The target is small ribosomal subunit protein uS8 from Rhodopseudomonas palustris.

Target sequence: MSTHDPISDLITRIRNAQMRSKSKVSTPGSRMRASVLEVLKSEGYIRGYASVEHPSGRSELEIELKYFDGEPVIREIERVSRPGRRVYASVKNLPRVNNGLGISVLSTPKGIMADHDARDANVGGEVLFTVF

Starting antibody Fv, numbered sequentially along each chain: VH: QITLKESGPTLVKPTQTLTLTCTFSGFSRPSRRRFTSWIRQPPGKALEWLALILRYGDTKNNPSLKSRLTVTKDTSKNQVVLTMTNMDPVDTATYYCARAEFFIPFAYWGQGTLVTVSS VL: DIQMTQSPSSLSTSVGDRVTITCRASQGSSRFLAWYQQKPGKAPKLLIYEASKLRSGVASRFSGSGSGTDFTFTISSLQPEDVATYFCQQFYGGLFTFGQGTKLEIK

A model of the two together, with the target as the first chain:
Amino acid sequence: MSTHDPISDLITRIRNAQMRSKSKVSTPGSRMRASVLEVLKSEGYIRGYASVEHPSGRSELEIELKYFDGEPVIREIERVSRPGRRVYASVKNLPRVNNGLGISVLSTPKGIMADHDARDANVGGEVLFTVF
Amino acid sequence: QITLKESGPTLVKPTQTLTLTCTFSGFSRPSRRRFTSWIRQPPGKALEWLALILRYGDTKNNPSLKSRLTVTKDTSKNQVVLTMTNMDPVDTATYYCARAEFFIPFAYWGQGTLVTVSS
Amino acid sequence: DIQMTQSPSSLSTSVGDRVTITCRASQGSSRFLAWYQQKPGKAPKLLIYEASKLRSGVASRFSGSGSGTDFTFTISSLQPEDVATYFCQQFYGGLFTFGQGTKLEIK
């Protein structure tokens, strides 16, 4: 029964696992989730992720969480665009998150990417979430 | 292990341009979430943030000084450079470079360099 | 823009005493507030970040609390080496504003 917002579910799983100081957390496998995790990895918010296939045939993504000085490196992660209320931004209107210390993650015609990559590629898109 | 050091002139004349260099070392890996900032402190007064530069080259200047400040970096030399135009005696201060580590603000500071602006 | 006001401006007290310094933001609120210690002729040293989180290697007698616009820094039992000037600093909201400082001395 997963007809809700998959990005919100992913964010919640990460947040809850970090609150418990877990080293890893799992999420259902999908191309969209993998693309989001790739951005988080490349931006230094997680250590990595790996695909895991269970005997049942179900696919999962196992996320390796990242800590620094005993604290999760993700300090805030907030959903922006939702299925019931989409939020879009043009290249010139991409807001800075925490004075550039965080990022927005966007879905663009050229793929899911961070705001600075979207700016370099001169594309706008749907603002999925922010992270700091 | 992690060190920052400011270098540049200690005396400048009014209207001259100040150029200061911050050299850093001791980092084991590049980090996409570190940034470098310039901060100054006039003798006996509060710290004042001047500018920052992010790992991908974006900068932000203190709005009250923005037209006077330029920050650039040379990643190959582990250097960040502050340029401040039209110096005035009120700009006399100790200038620090500082570096944030992930979410920890200004975790690392240089020793500072006193710059005196007088004719 | 946000202004950070510290109280008191200076404080003189005895070894072993509890020290309390406050920092008030003029507007906006964020848990991303830091406290620094600065000794004469030295660069500031970060003690506390995110209002209450103690930086690794900092003595446990230092603590911070607060939210909204009002933040408090505490030394539970003052030691001679704690003589310094203390600064708060907002680290969020596009501003890196420092308080004016509190000079702490021992009687």

All structures here are predictions, and every gain or loss in binding is computed from them rather than measured.

The first mutant makes two changes to the starting design, VH Arg32Lys and VH Phe102Pro, and predicted binding is essentially unchanged. Lys32 keeps the hydrogen bond to the backbone of target Ser42, while its packing shifts from target Ser42 and Glu43 to Glu43 and Gly44. Phe102 lies against target Lys66, Phe68 and Val73, whereas proline meets target Leu101 and Phe132. One set of contacts may compensate for the other. The starting design remains the incumbent.

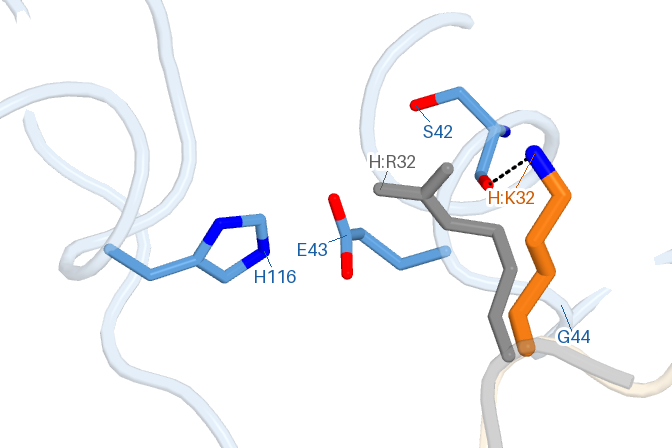
VH Arg32Lys beside target Ser42, Glu43, Gly44 and His116, with the old side chain gray, the new one orange and target residues blue. In every panel, a dashed line is a polar contact in that particular model; the description keeps to bonds found in a majority of the models.

With VL Phe32Tyr and VL Phe91Ser, predicted affinity is higher. In CDR-L1, tyrosine preserves the ring's packing against target Arg75, Glu76 and Phe132 and adds a hydrogen bond to Glu76. In CDR-L3, Ser91 gives up contact with target Leu101. Elsewhere, VL Tyr49 and Arg55 now reach target Asp69. A hydroxyl suits the carboxylate of Glu76 and plausibly helps, though the two changes cannot be separated. This mutant becomes the incumbent.

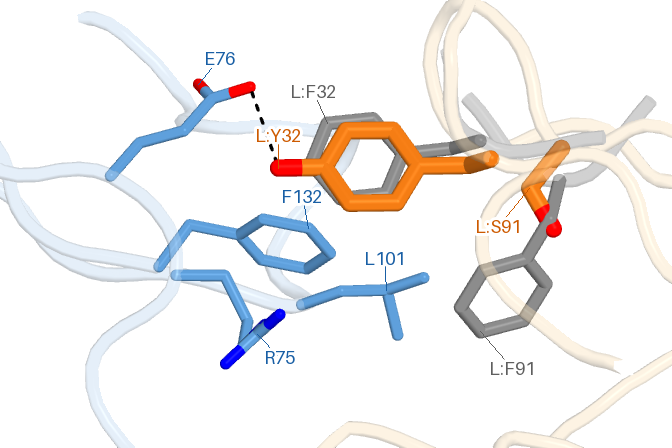
VL Phe32Tyr and Phe91Ser with target Arg75, Glu76, Leu101 and Phe132.

Pairing VH Thr36Ile with VH Phe102Gly reduces predicted binding. Neither residue at position 36 makes lasting contact with the target. In CDR-H3, glycine only grazes target Val73, where phenylalanine covers Lys66, Phe68 and Val73. Lost packing and a more flexible loop are likely costs, although an indirect effect of Ile36 is possible. The incumbent stays.

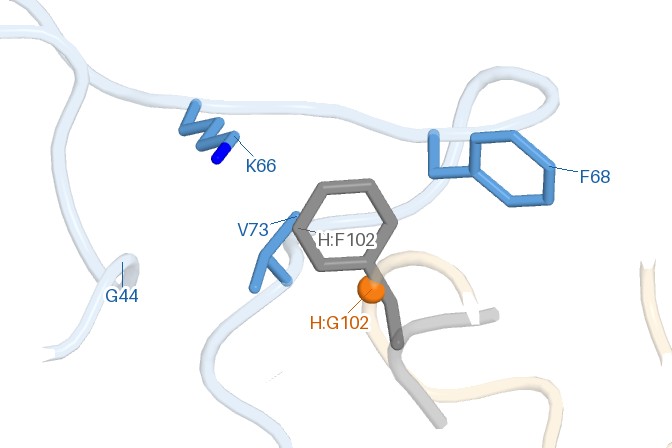
VH Phe102Gly with target Gly44, Lys66, Phe68 and Val73.

VH Arg32Lys returns alongside VH Arg55Tyr, and predicted binding is improved. In the incumbent, Arg32 of CDR-H1 forms a salt bridge with target Glu43 and rests against Glu43 and His116. Lysine keeps that charge pair and trades His116 for target Ser42. In CDR-H2, Arg55 has already lost its starting salt bridge to Glu43, and tyrosine finds no stable partner either. These contacts do not explain the gain. Both changes are carried forward.

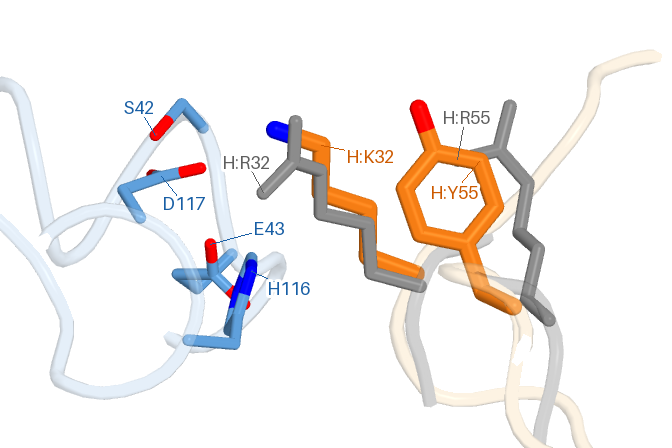
VH Arg32Lys and Arg55Tyr near target Ser42, Glu43, His116 and Asp117.

The next mutant, VL Tyr32Lys with VL Glu50Trp, has much lower predicted affinity. Lys32 loses the hydrogen bond and packing at target Glu76 and only brushes target Phe132. In CDR-L2, Trp50 lies against target Glu71 and Arg75 but cannot replace glutamate's salt bridge to Arg75. Removing polar partners from two adjacent strand residues probably outweighs the new packing. Neither change is kept.

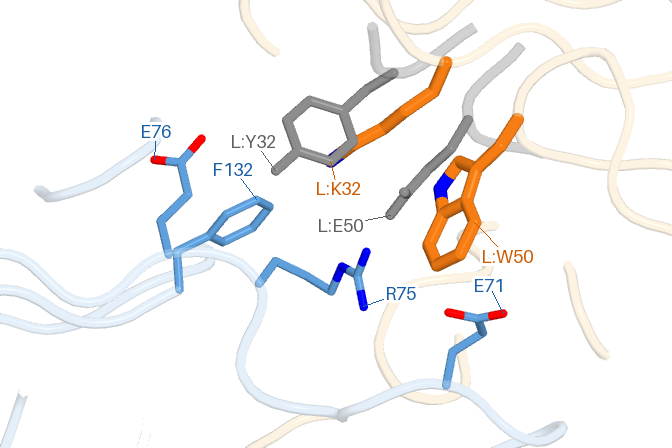
VL Tyr32Lys and Glu50Trp with target Glu71, Arg75, Glu76 and Phe132.

VH Leu54Asn and VL Gly93Glu leave predicted binding about the same. In CDR-H2, asparagine replaces packing against target Gly100 with a hydrogen bond to its backbone. VL position 93 bonds to target Asn99 through its own main chain, which glutamate can still do. Elsewhere, VH Tyr56 gains a hydrogen bond to target Glu43, while VL Phe96 leaves target Leu101. The exchanges seem to balance, and the incumbent stands.

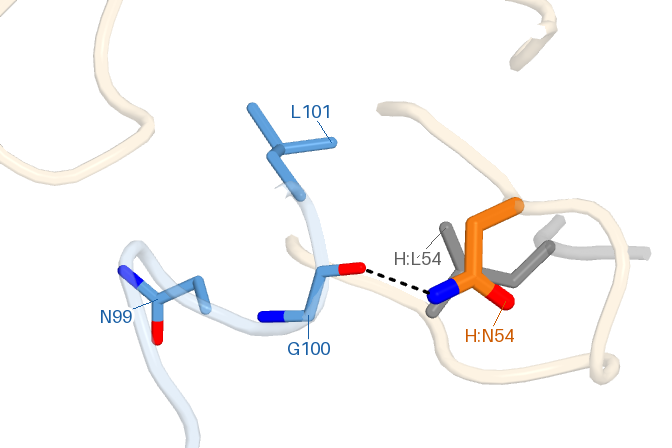
VH Leu54Asn beside target Asn99, Gly100 and Leu101.

Two CDR-H3 changes, VH Glu101Gly and VH Phe103Leu, sharply reduce predicted binding. Glycine abandons the contact that Glu101 makes with target Phe68. Leucine still reaches target Phe68, Glu71 and Arg75, but misses Val73, which the larger ring also covers. Thinner coverage of this hydrophobic patch, perhaps with a looser loop, is a reasonable explanation. The mutant is set aside.

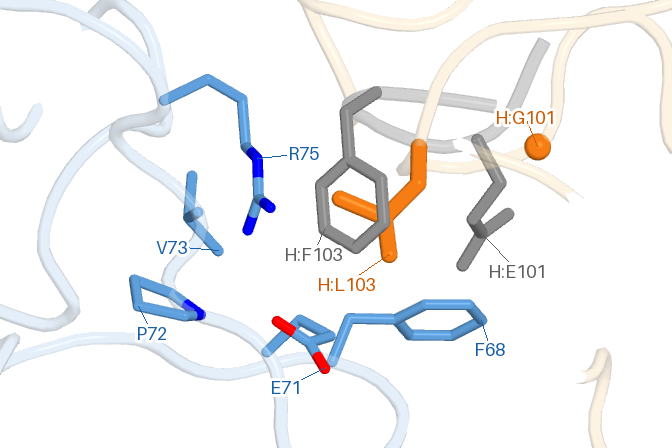
VH Glu101Gly and Phe103Leu with target Phe68, Glu71, Pro72, Val73 and Arg75.

For VH Lys60Leu with VH Glu101Phe, predicted affinity is lower. Both positions keep their partners, target Asn99 and Phe68 respectively. The visible losses are at target Asp69, whose backbone no longer bonds to VL Tyr49 and which loses its salt bridge and packing with VL Arg55. The penalty may therefore be indirect, arising from a shift in how VL meets that loop. The incumbent is retained.

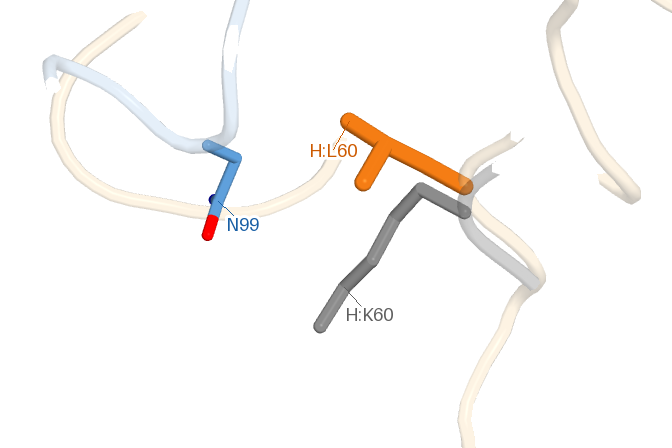
VH Lys60Leu beside target Asn99.

VL Tyr49Asn comes with VL Phe96Leu, and predicted binding is reduced. Tyr49, a framework residue, hydrogen-bonds to the backbone and side chain of target Asp69 and lies against Asp69 and Glu71. The shorter asparagine holds none of these contacts. In CDR-L3, Leu96 loses the ring's contact with target Leu101. VL Tyr92 picks up target Leu101 and Phe132, but apparently cannot make up for the reach of the two aromatics. Both changes are dropped.

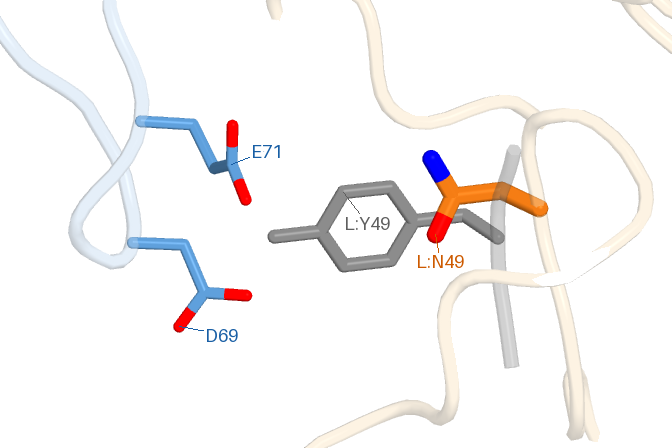
VL Tyr49Asn with target Asp69 and Glu71.

Combining VH Phe102Glu with VL Gly93Lys gives higher predicted affinity. Glu102 still lies against target Phe68 and Val73, and turns simple packing with target Lys66 into a salt bridge. Lys93 loses the main-chain hydrogen bond to target Asn99 and only skims Asn98 and Asn99. The new charge pair is the likelier source of the gain, though no mutant isolates it. Taken with the proline and glycine results, this suggests that position 102 benefits from a side chain that engages the target, aromatic or not. This is the new incumbent.

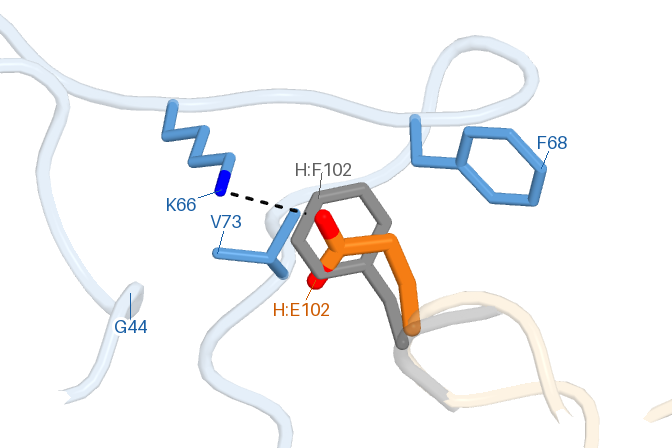
VH Phe102Glu with target Gly44, Lys66, Phe68 and Val73.

With VH Arg33Tyr and VL Ser56Asn, predicted binding is greatly reduced. In the incumbent, Arg33 of CDR-H1 rests on target Tyr45 and hydrogen-bonds to the backbone of target Val73, while the main chain of Ser56 in CDR-L2 bonds to target Asp69. The mutant cannot be placed reliably on the target, so its contacts are unknown and the cause is uncertain. It is not carried forward.

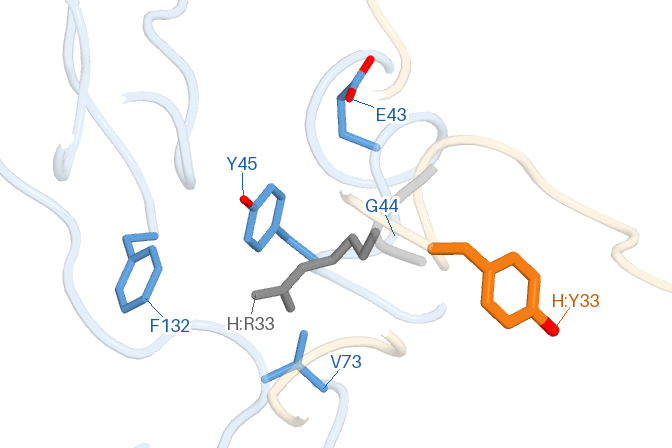
VH Arg33Tyr with target Glu43, Gly44, Tyr45, Val73 and Phe132.

VL Tyr32Lys and VL Ser56Asn now appear together, and predicted affinity is lower. Lys32 forms a salt bridge with target Glu76 and touches Phe132, but lacks tyrosine's packing against Arg75 and Glu76. Neighbouring VL Arg31 also loses its bond to the target Arg75 backbone. Asn56 keeps the main-chain bond to target Asp69 and adds hydrogen bonding and packing there. The missing ring looks the more probable cost. Since Asn56 is compatible with a defined complex here, suspicion for the preceding result leans toward VH Arg33Tyr. The incumbent holds.

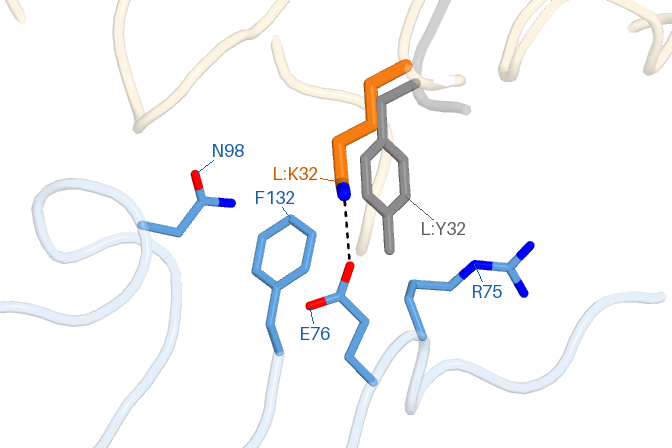
VL Tyr32Lys with target Arg75, Glu76, Asn98 and Phe132.

VH Phe35Tyr plus VH Glu101Phe leaves predicted binding effectively unchanged. Tyr35 in CDR-H1 meets target Leu101 as phenylalanine does, and Phe101 preserves contact with target Phe68. This time the contacts at target Asp69 survive. That hints that Lys60Leu contributes to the earlier loss with Glu101Phe, although the surrounding design also differs. Neither change is adopted.

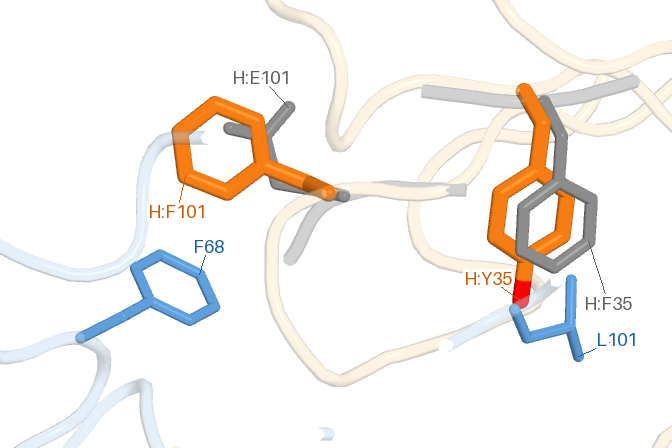
VH Phe35Tyr and Glu101Phe with target Phe68 and Leu101.

The mutant carrying VH Leu54Phe and VL Tyr32Ser has far lower predicted affinity. Phe54 sits against target Gly100 just as leucine does, while the small serine loses tyrosine's hold on target Arg75, Glu76 and Phe132. The salt bridge from VH Lys32 to target Glu43 also disappears, as does contact between VH Lys60 and target Asn99. Every mutant lacking a ring at VL position 32 fares worse, which points to that ring, though Phe54 may share the blame. The incumbent stays.

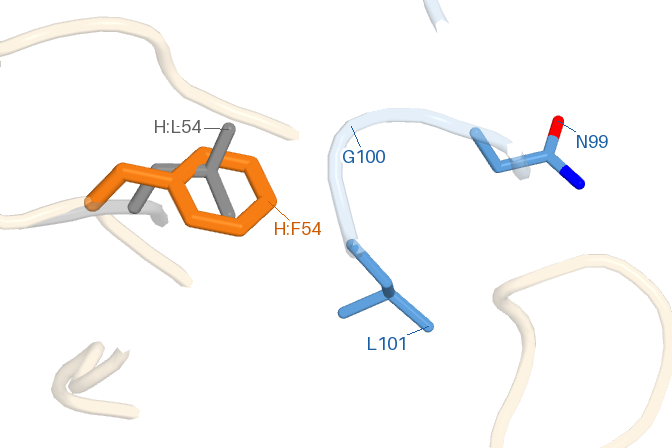
VH Leu54Phe beside target Asn99, Gly100 and Leu101.

The best design overall carries VH Arg32Lys, Arg55Tyr and Phe102Glu with VL Phe32Tyr, Phe91Ser and Gly93Lys. Its predicted affinity is much higher than that of the starting design, and its interface is modelled with confidence.

Final sequence: VH: QITLKESGPTLVKPTQTLTLTCTFSGFSRPSKRRFTSWIRQPPGKALEWLALILYYGDTKNNPSLKSRLTVTKDTSKNQVVLTMTNMDPVDTATYYCARAEEFIPFAYWGQGTLVTVSS VL: DIQMTQSPSSLSTSVGDRVTITCRASQGSSRYLAWYQQKPGKAPKLLIYEASKLRSGVASRFSGSGSGTDFTFTISSLQPEDVATYFCQQSYKGLFTFGQGTKLEIK

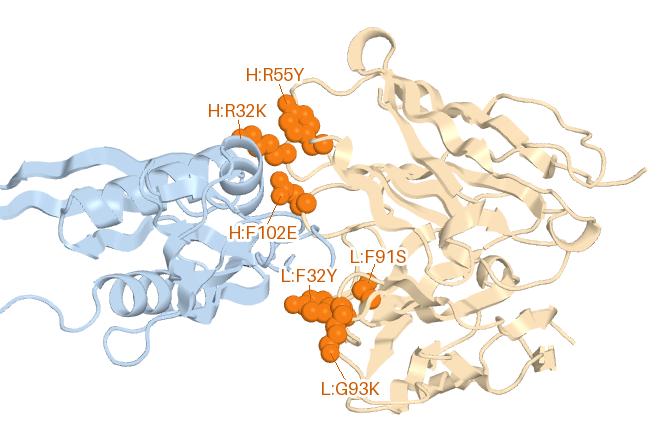
The whole final complex, with the target pale blue, the binder pale orange and side chains that differ from the start as orange spheres.

The predictions favor a binder that combines aromatic packing with polar partners for the target's charges, although paired changes make each assignment an inference. The main rings are VL Tyr32 against target Arg75, Glu76 and Phe132, VL Tyr49 at target Asp69, and VH Phe103 across target Phe68 and Val73. VH Phe35 and VL Phe96 cover target Leu101, and VH Arg33 holds the target Val73 backbone. Acidic side chains suit VH 102, VH 58 and VL 50, opposite target Lys66, Arg96 and Arg75. Basic ones suit VH 32, VL 53 and VL 55, opposite target Glu43, Glu71 and Asp69.

There appears to be room for tyrosine at VH 35, asparagine at VH 54 and, in some settings, phenylalanine at VH 101. The predictions disfavor glycine at VH 101 or 102, non-aromatic replacements at VL 32, VL 49 or VH 103, and bulky rings in place of VH Arg33 or VL Glu50.